# Substitutions in a nanobody against a Nitrososphaerota protein

The target is the pyridoxamine 5'-phosphate oxidase N-terminal domain-containing protein from Nitrososphaerota.

Target sequence: MVQIKEDIIRLIIKQEHVVLVGSVSADGIPNISPRYVLGILENEKLLFADAFENKTFHNINAWPKVTAAVFDRDTQGGYQLKGDAEGQSDPKLISQAETRLKEFGIYEKPKKVWTLVVKEIFSLEPSAKSRYPFSPYYR

Starting nanobody, numbered sequentially along its chain: QLQLVESGGGLVQAGGSLRLSCTASGSASLMGWFRQGPGKEREFVAVIDLIFDYAYYVDSVKGRFTISRDNAKNTLYLQMNSLKSEDTAVYYCAAKVLARSRTIYWGKGTRVTVSS

In silico complex, binder last:
């Protein structure tokens, strides 16, 4: 069982609850799109919602392997959280997700509320040697 | 303009307990506690997501401190047990009205001193 530590939670909050979500189509084609983290449940799960049947929606229905990445330009570090997408049908959780969406200015009812169940966490913090390639232009 | 008023600080012996309170003038999406020890930077202690009711703690206080709330009184609590000298600090209540806002509202702080 992988725990999402408080430093990751605070980084997500610092990034205004936006992460990049990676998914893969049945054909093996990757997709990356931003998502709001609506909540962090049981220190194990990131909560998301989709209002439309977009590429992420279709990809996770076909193949539930997902990653979420959050990066802090100030520290040049971040995290990648990998795991499985699980659909959520609990009316209380869906209502809480809708409340958070409205707080974010999103009033469309979600077609899918789902969690990334975290299985692995990777630090993206560069080593001292690798910081040289990490310039504003990726020299 | 959210106002936050802390209370409950004081002098306590190591191993003892204190309960801090923070009363807010309005609703918030996130509320929590930070602390600043002598000669140190302000550091994170705990936060609660008031929509989902999940709390998150810095490792050094996990299992000893518990964050809770009383919605009727619009009040956040920090129950501090098994206090150590390194817990000596001014404790600040903090809140975000909207989770995505960059604005953090702060209380004036309440002093906690843990004596050996």

All structures and binding effects here are computed, and none is measured.

## L98G

What happens when the binder's L98 loses its side chain?

Result: L98G is predicted to be beneficial. Leucine rests against target E103, which glycine only grazes. Next door, binder A99 gains contact with target F104 and loses a backbone hydrogen bond to target H17, so glycine may let the loop settle differently. This variant becomes the working design.

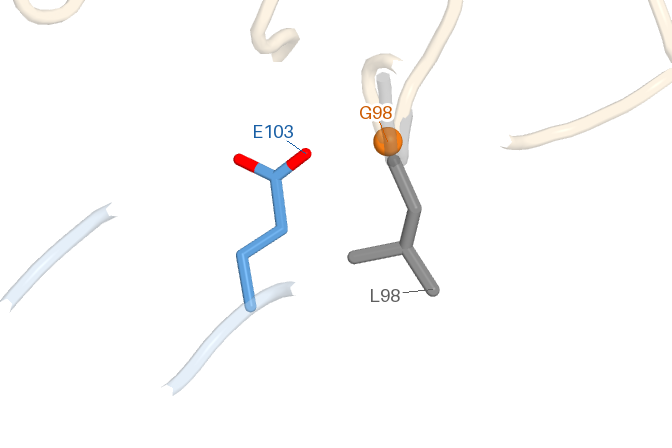
L98G near target E103, with the old side chain gray, the new one orange and target residues blue. Only one of the repeated predictions is pictured each time, with dashes for its possible hydrogen bonds; only those that persist from model to model count as bonds in the text.

## V97I

Does an extra methyl group at binder position 97 matter?

Result: V97I is predicted to be neutral. Valine makes no lasting target contact, and isoleucine only brushes target E103, probably too lightly to matter. The working design keeps V97.

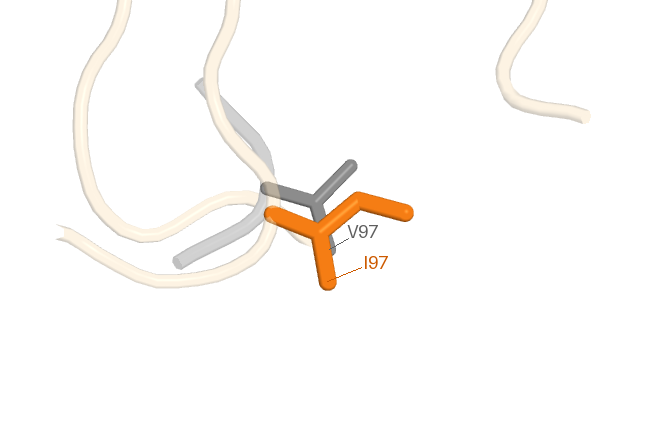
V97I, with no target residue close enough to draw.

## Y54S

How does a small serine compare with the binder's Y54?

Result: Computed binding goes up with Y54S. Tyrosine lies against target L41 and E42, whereas serine hydrogen-bonds to the backbone of target I40. A short polar side chain seems to suit this strand. S54 joins the working design.

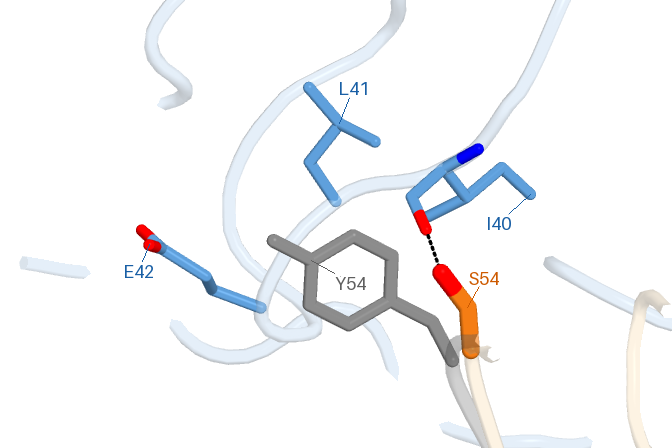
Y54S with target I40, L41 and E42.

## F52V and R102Y

What if the binder takes valine at 52 and tyrosine at 102?

Result: Predicted affinity is far lower. F52 contacts target L38, G39, L41, L47, L93, Q96 and R100, while valine reaches only G39 and L41. Binder Y102 touches and hydrogen-bonds to target E16 but cannot keep arginine's salt bridge. Either loss could contribute, and neither substitution is kept.

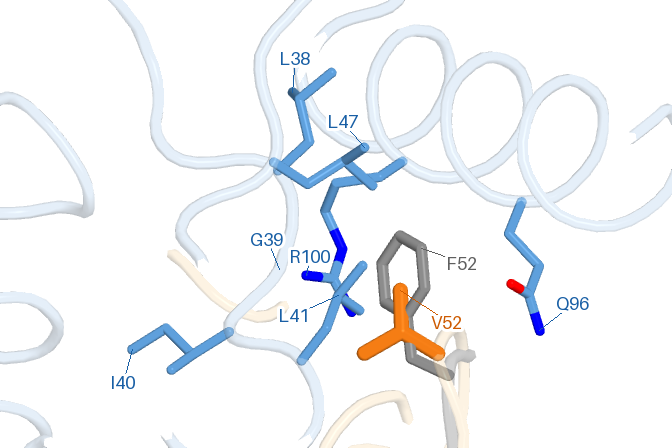
F52V with target residues including G39, L41 and L47.

## A99V

What does a branched side chain do in place of binder A99?

Result: A99V is computed to be unfavorable. Like alanine, valine contacts target H17, R100 and F104 and makes a backbone hydrogen bond to E103. However, the binder's own R100 loses its packing and hydrogen bond with target E16, suggesting that the added bulk displaces this neighbor. A99 stays.

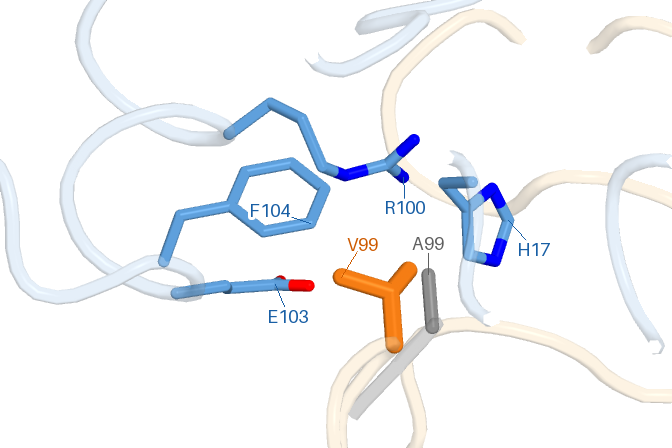
A99V among target H17, R100, E103 and F104.

## F52Y

What follows from adding a hydroxyl to binder F52?

Result: The F52Y variant is predicted to bind worse. The ring keeps most of its contacts and gains a hydrogen bond to the backbone of target L38, but loses target R100. Burying a polar group among leucines may cost more than that bond repays. F52 is retained.

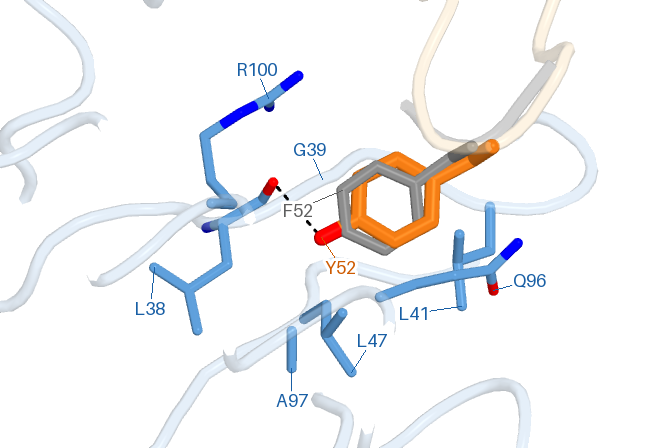
F52Y with target residues including L38, L47 and R100.

## R100I

How does isoleucine fare in place of the binder's R100?

Result: Computed binding goes down with R100I. Isoleucine still meets target Y36 and F104, but gives up arginine's salt bridge, hydrogen bond and packing with target E16. Binder L30 also loses target I13. Hydrophobic contact alone appears to be a poor replacement, and the arginine stays.

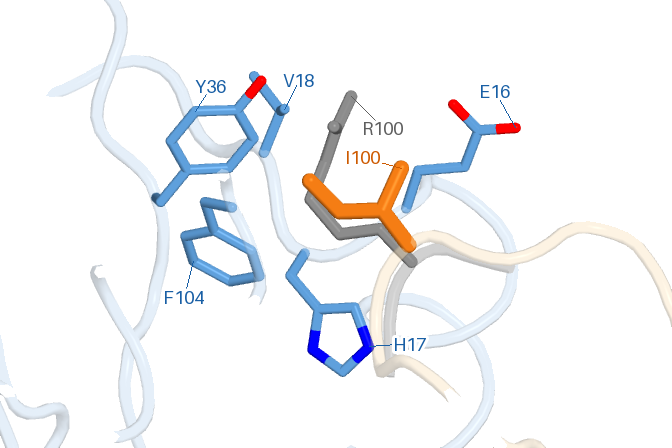
Binder R100I with target residues including E16, Y36 and F104.

## L30R and G98Y

What do arginine at binder position 30 and tyrosine at 98 do together?

Result: The pair is predicted to be strongly deleterious. R30 keeps leucine's contact with target I13 but brings a positive charge near target R100. Y98, like glycine, hardly reaches target E103, and binder R100 loses its hold on target E16. Repulsion and a shifted loop are both plausible causes. Both substitutions are dropped.

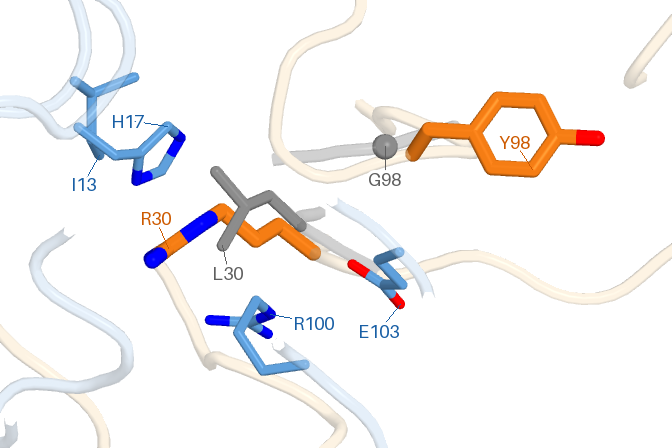
L30R and G98Y with target I13, H17, R100 and E103.

## F52K

How does lysine compare with the binder's F52?

Result: F52K is computed to be highly unfavorable. No reliable bound arrangement emerges, so its contacts are unknown. A charged amine is probably ill suited to the target leucines that surround phenylalanine. The working design is unchanged.

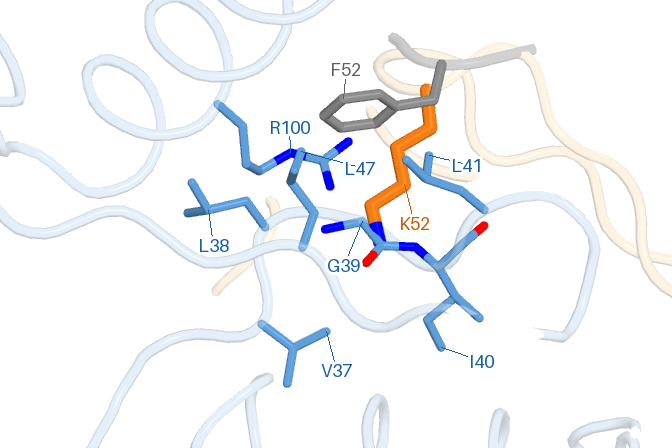
F52K laid onto the earlier design's pose, near target L38, L41 and L47.

## S54K

What happens with lysine in place of binder S54?

Result: Predicted affinity is much lower with S54K, and the complex cannot be modelled with confidence. The long, charged side chain may not fit where serine bonds to the backbone of target I40. S54 remains.

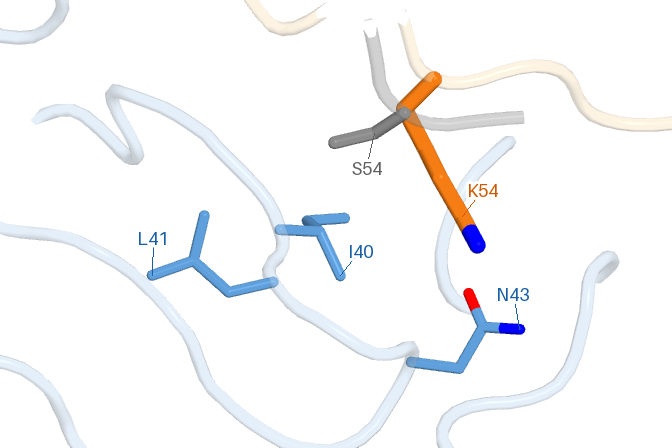
S54K with target I40, L41 and N43.

## S54G and R102Q

What if binder S54 becomes glycine while R102 becomes glutamine?

Result: This variant is predicted to bind worse. Glycine loses the hydrogen bond to target I40, and neutral glutamine only skims target E16, where arginine forms a salt bridge. The effects of these losses cannot be separated, and neither substitution carries forward.

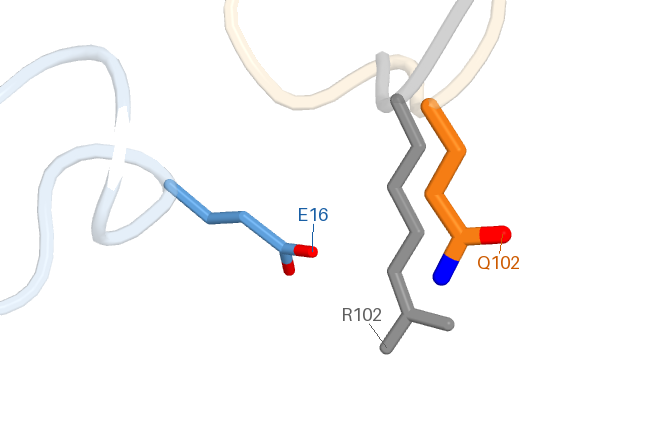
R102Q beside target E16.

## F52Y and R102Q

How does the binder's R102Q behave alongside F52Y?

Result: Computed binding goes down sharply. There is no trustworthy pose from which to read contacts. The drop exceeds that of F52Y alone, suggesting that removing the charge facing target E16 adds a cost. The pair is set aside.

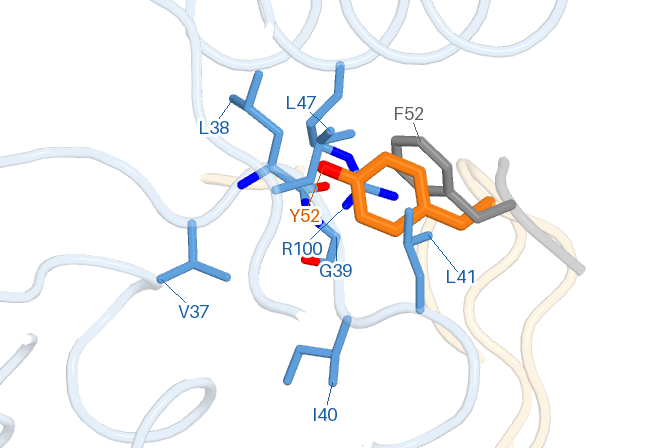
F52Y laid onto the earlier design's pose, near target L38, L41 and R100.

## R102Y

What does tyrosine at binder position 102 do by itself?

Result: R102Y is predicted to be deleterious. A hydrogen bond and packing replace the salt bridge to target E16, and binder R100 loses its own hydrogen bond and packing there. This glutamate seems to prefer a charged partner, and R102 stays. The larger drop when F52V accompanies R102Y implies that valine carries its own penalty.

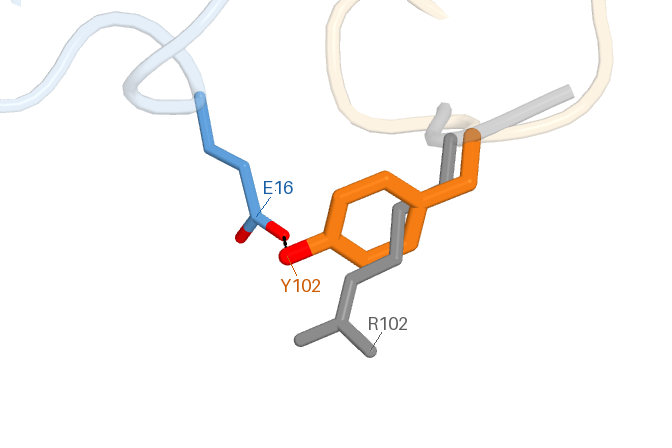
R102Y beside target E16.

## Y56M and I104D

What comes of methionine at binder position 56 with aspartate at 104?

Result: The pair is computed to be favorable. Methionine keeps tyrosine's contacts with target I9 and N43, gives up I40 and adds K5 and E6. Binder A55 gains a backbone hydrogen bond to target N43, and binder K96 meets target I13.

Flexible methionine may fit better along the target helix. Binder position 104 has no persistent target contact before or after, but could act indirectly, so neither substitution earns sole credit. Both enter the working design.

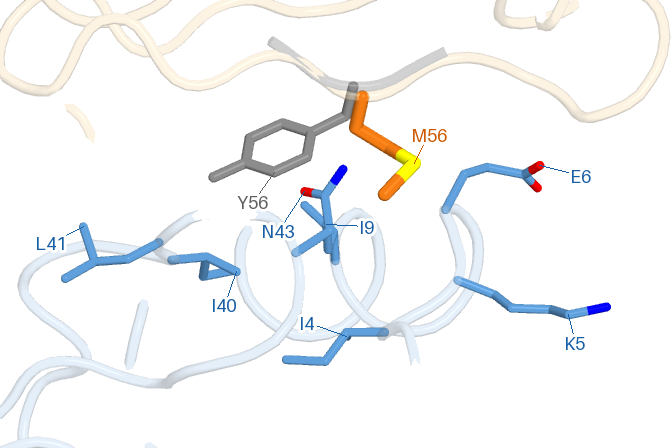
Y56M with target residues including K5, E6, I9 and N43.

## G98H and A99Y

What happens when rings replace the binder's G98 and A99?

Result: The variant is predicted to bind far worse. H98 stays at the fringe of target E103. Y99 keeps alanine's contacts, adding target L38 and a backbone hydrogen bond to H17. Elsewhere, binder L30, F44 and I51 lose contact with target I13, R10 and T99, respectively. The combined bulk may tilt the binder, and neither substitution is kept.

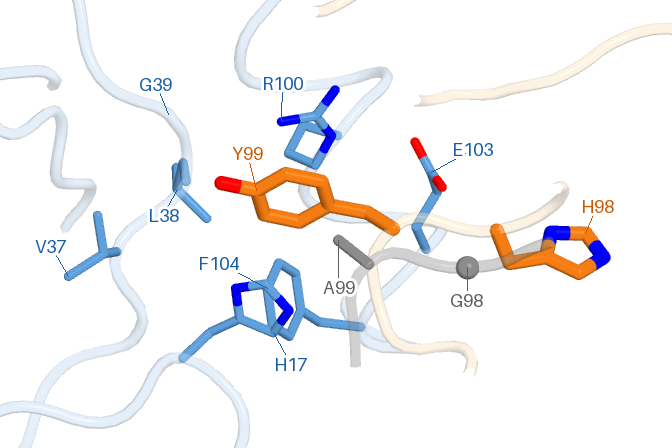
G98H and A99Y with target residues including H17, L38 and E103.

## F52T

How does threonine fare at binder position 52?

Result: Predicted affinity is far lower with F52T, and the binder's placement is uncertain. Small, polar threonine probably cannot span the gap between target strands and helix as phenylalanine does. F52 stays.

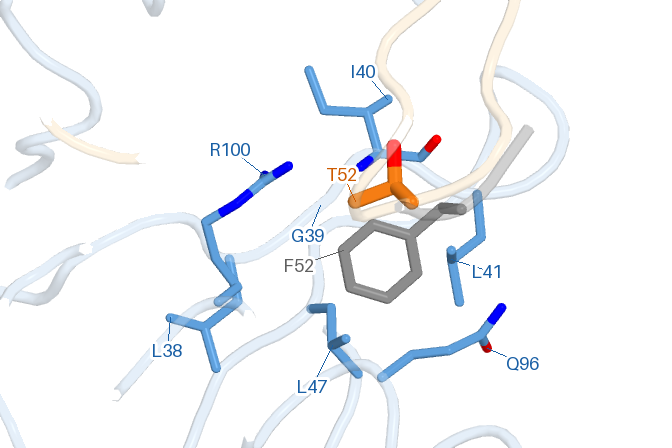
F52T laid onto the earlier design's pose, near target L41, L47 and Q96.

## D49Y

What if the binder's D49 becomes tyrosine?

Result: D49Y is predicted to be strongly deleterious. Tyrosine contacts target H17, G39, I40 and R100 and hydrogen-bonds to H17, but forfeits aspartate's salt bridge to target R100. Binder S29 and A55 also lose hydrogen bonds to target E103 and N43, respectively. The new contacts apparently cannot offset these losses, so D49 remains.

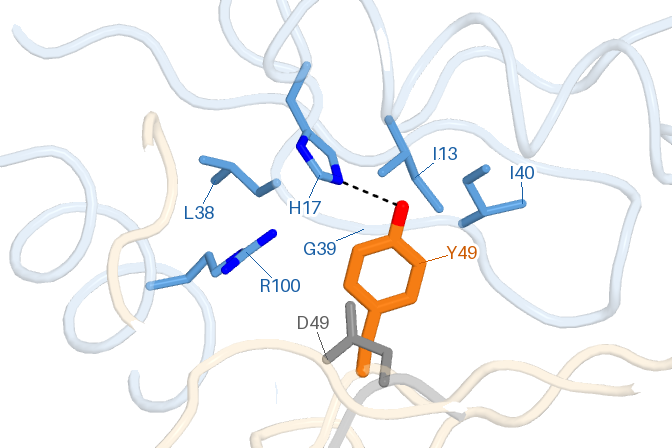
D49Y with target residues including H17, I40 and R100.

## The design with Y54S, Y56M, L98G and I104D

The best design overall carries these substitutions. It is predicted to bind far better than the starting nanobody, with a confidently modelled interface.

Final sequence: QLQLVESGGGLVQAGGSLRLSCTASGSASLMGWFRQGPGKEREFVAVIDLIFDSAMYVDSVKGRFTISRDNAKNTLYLQMNSLKSEDTAVYYCAAKVGARSRTDYWGKGTRVTVSS

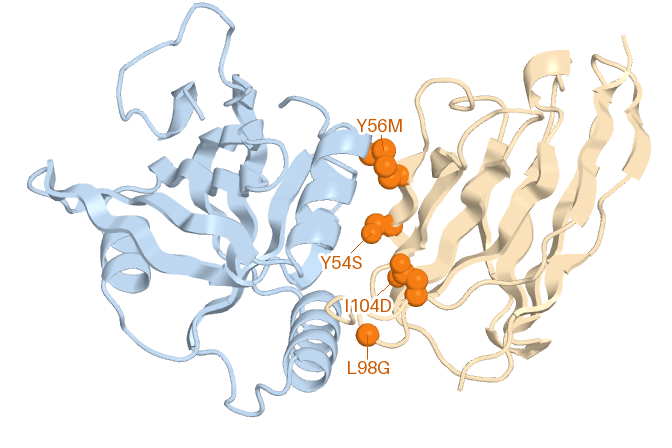
The final complex, with the target pale blue, the binder pale orange and side chains that differ from the start as orange spheres.

## What this target wants from a binder

The predictions favor phenylalanine at binder position 52, among target L38, L41, L47 and L93. They also favor complementary charges: binder D49 facing target R100, and binder R100 and R102 facing target E16.

Small residues are favored elsewhere on the binder: serine at 54 to bond with the backbone of target I40, and glycine at 98 and alanine at 99 near target E103 and F104. Methionine at 56 and aspartate at 104 are supported only as a pair.

The predictions argue against smaller or more polar residues at binder position 52, lysine at 54, bulk in the loop at 98 and 99, and trading a salt bridge for neutral contacts. A positive charge near target R100 may also hurt, though that evidence comes from a paired substitution.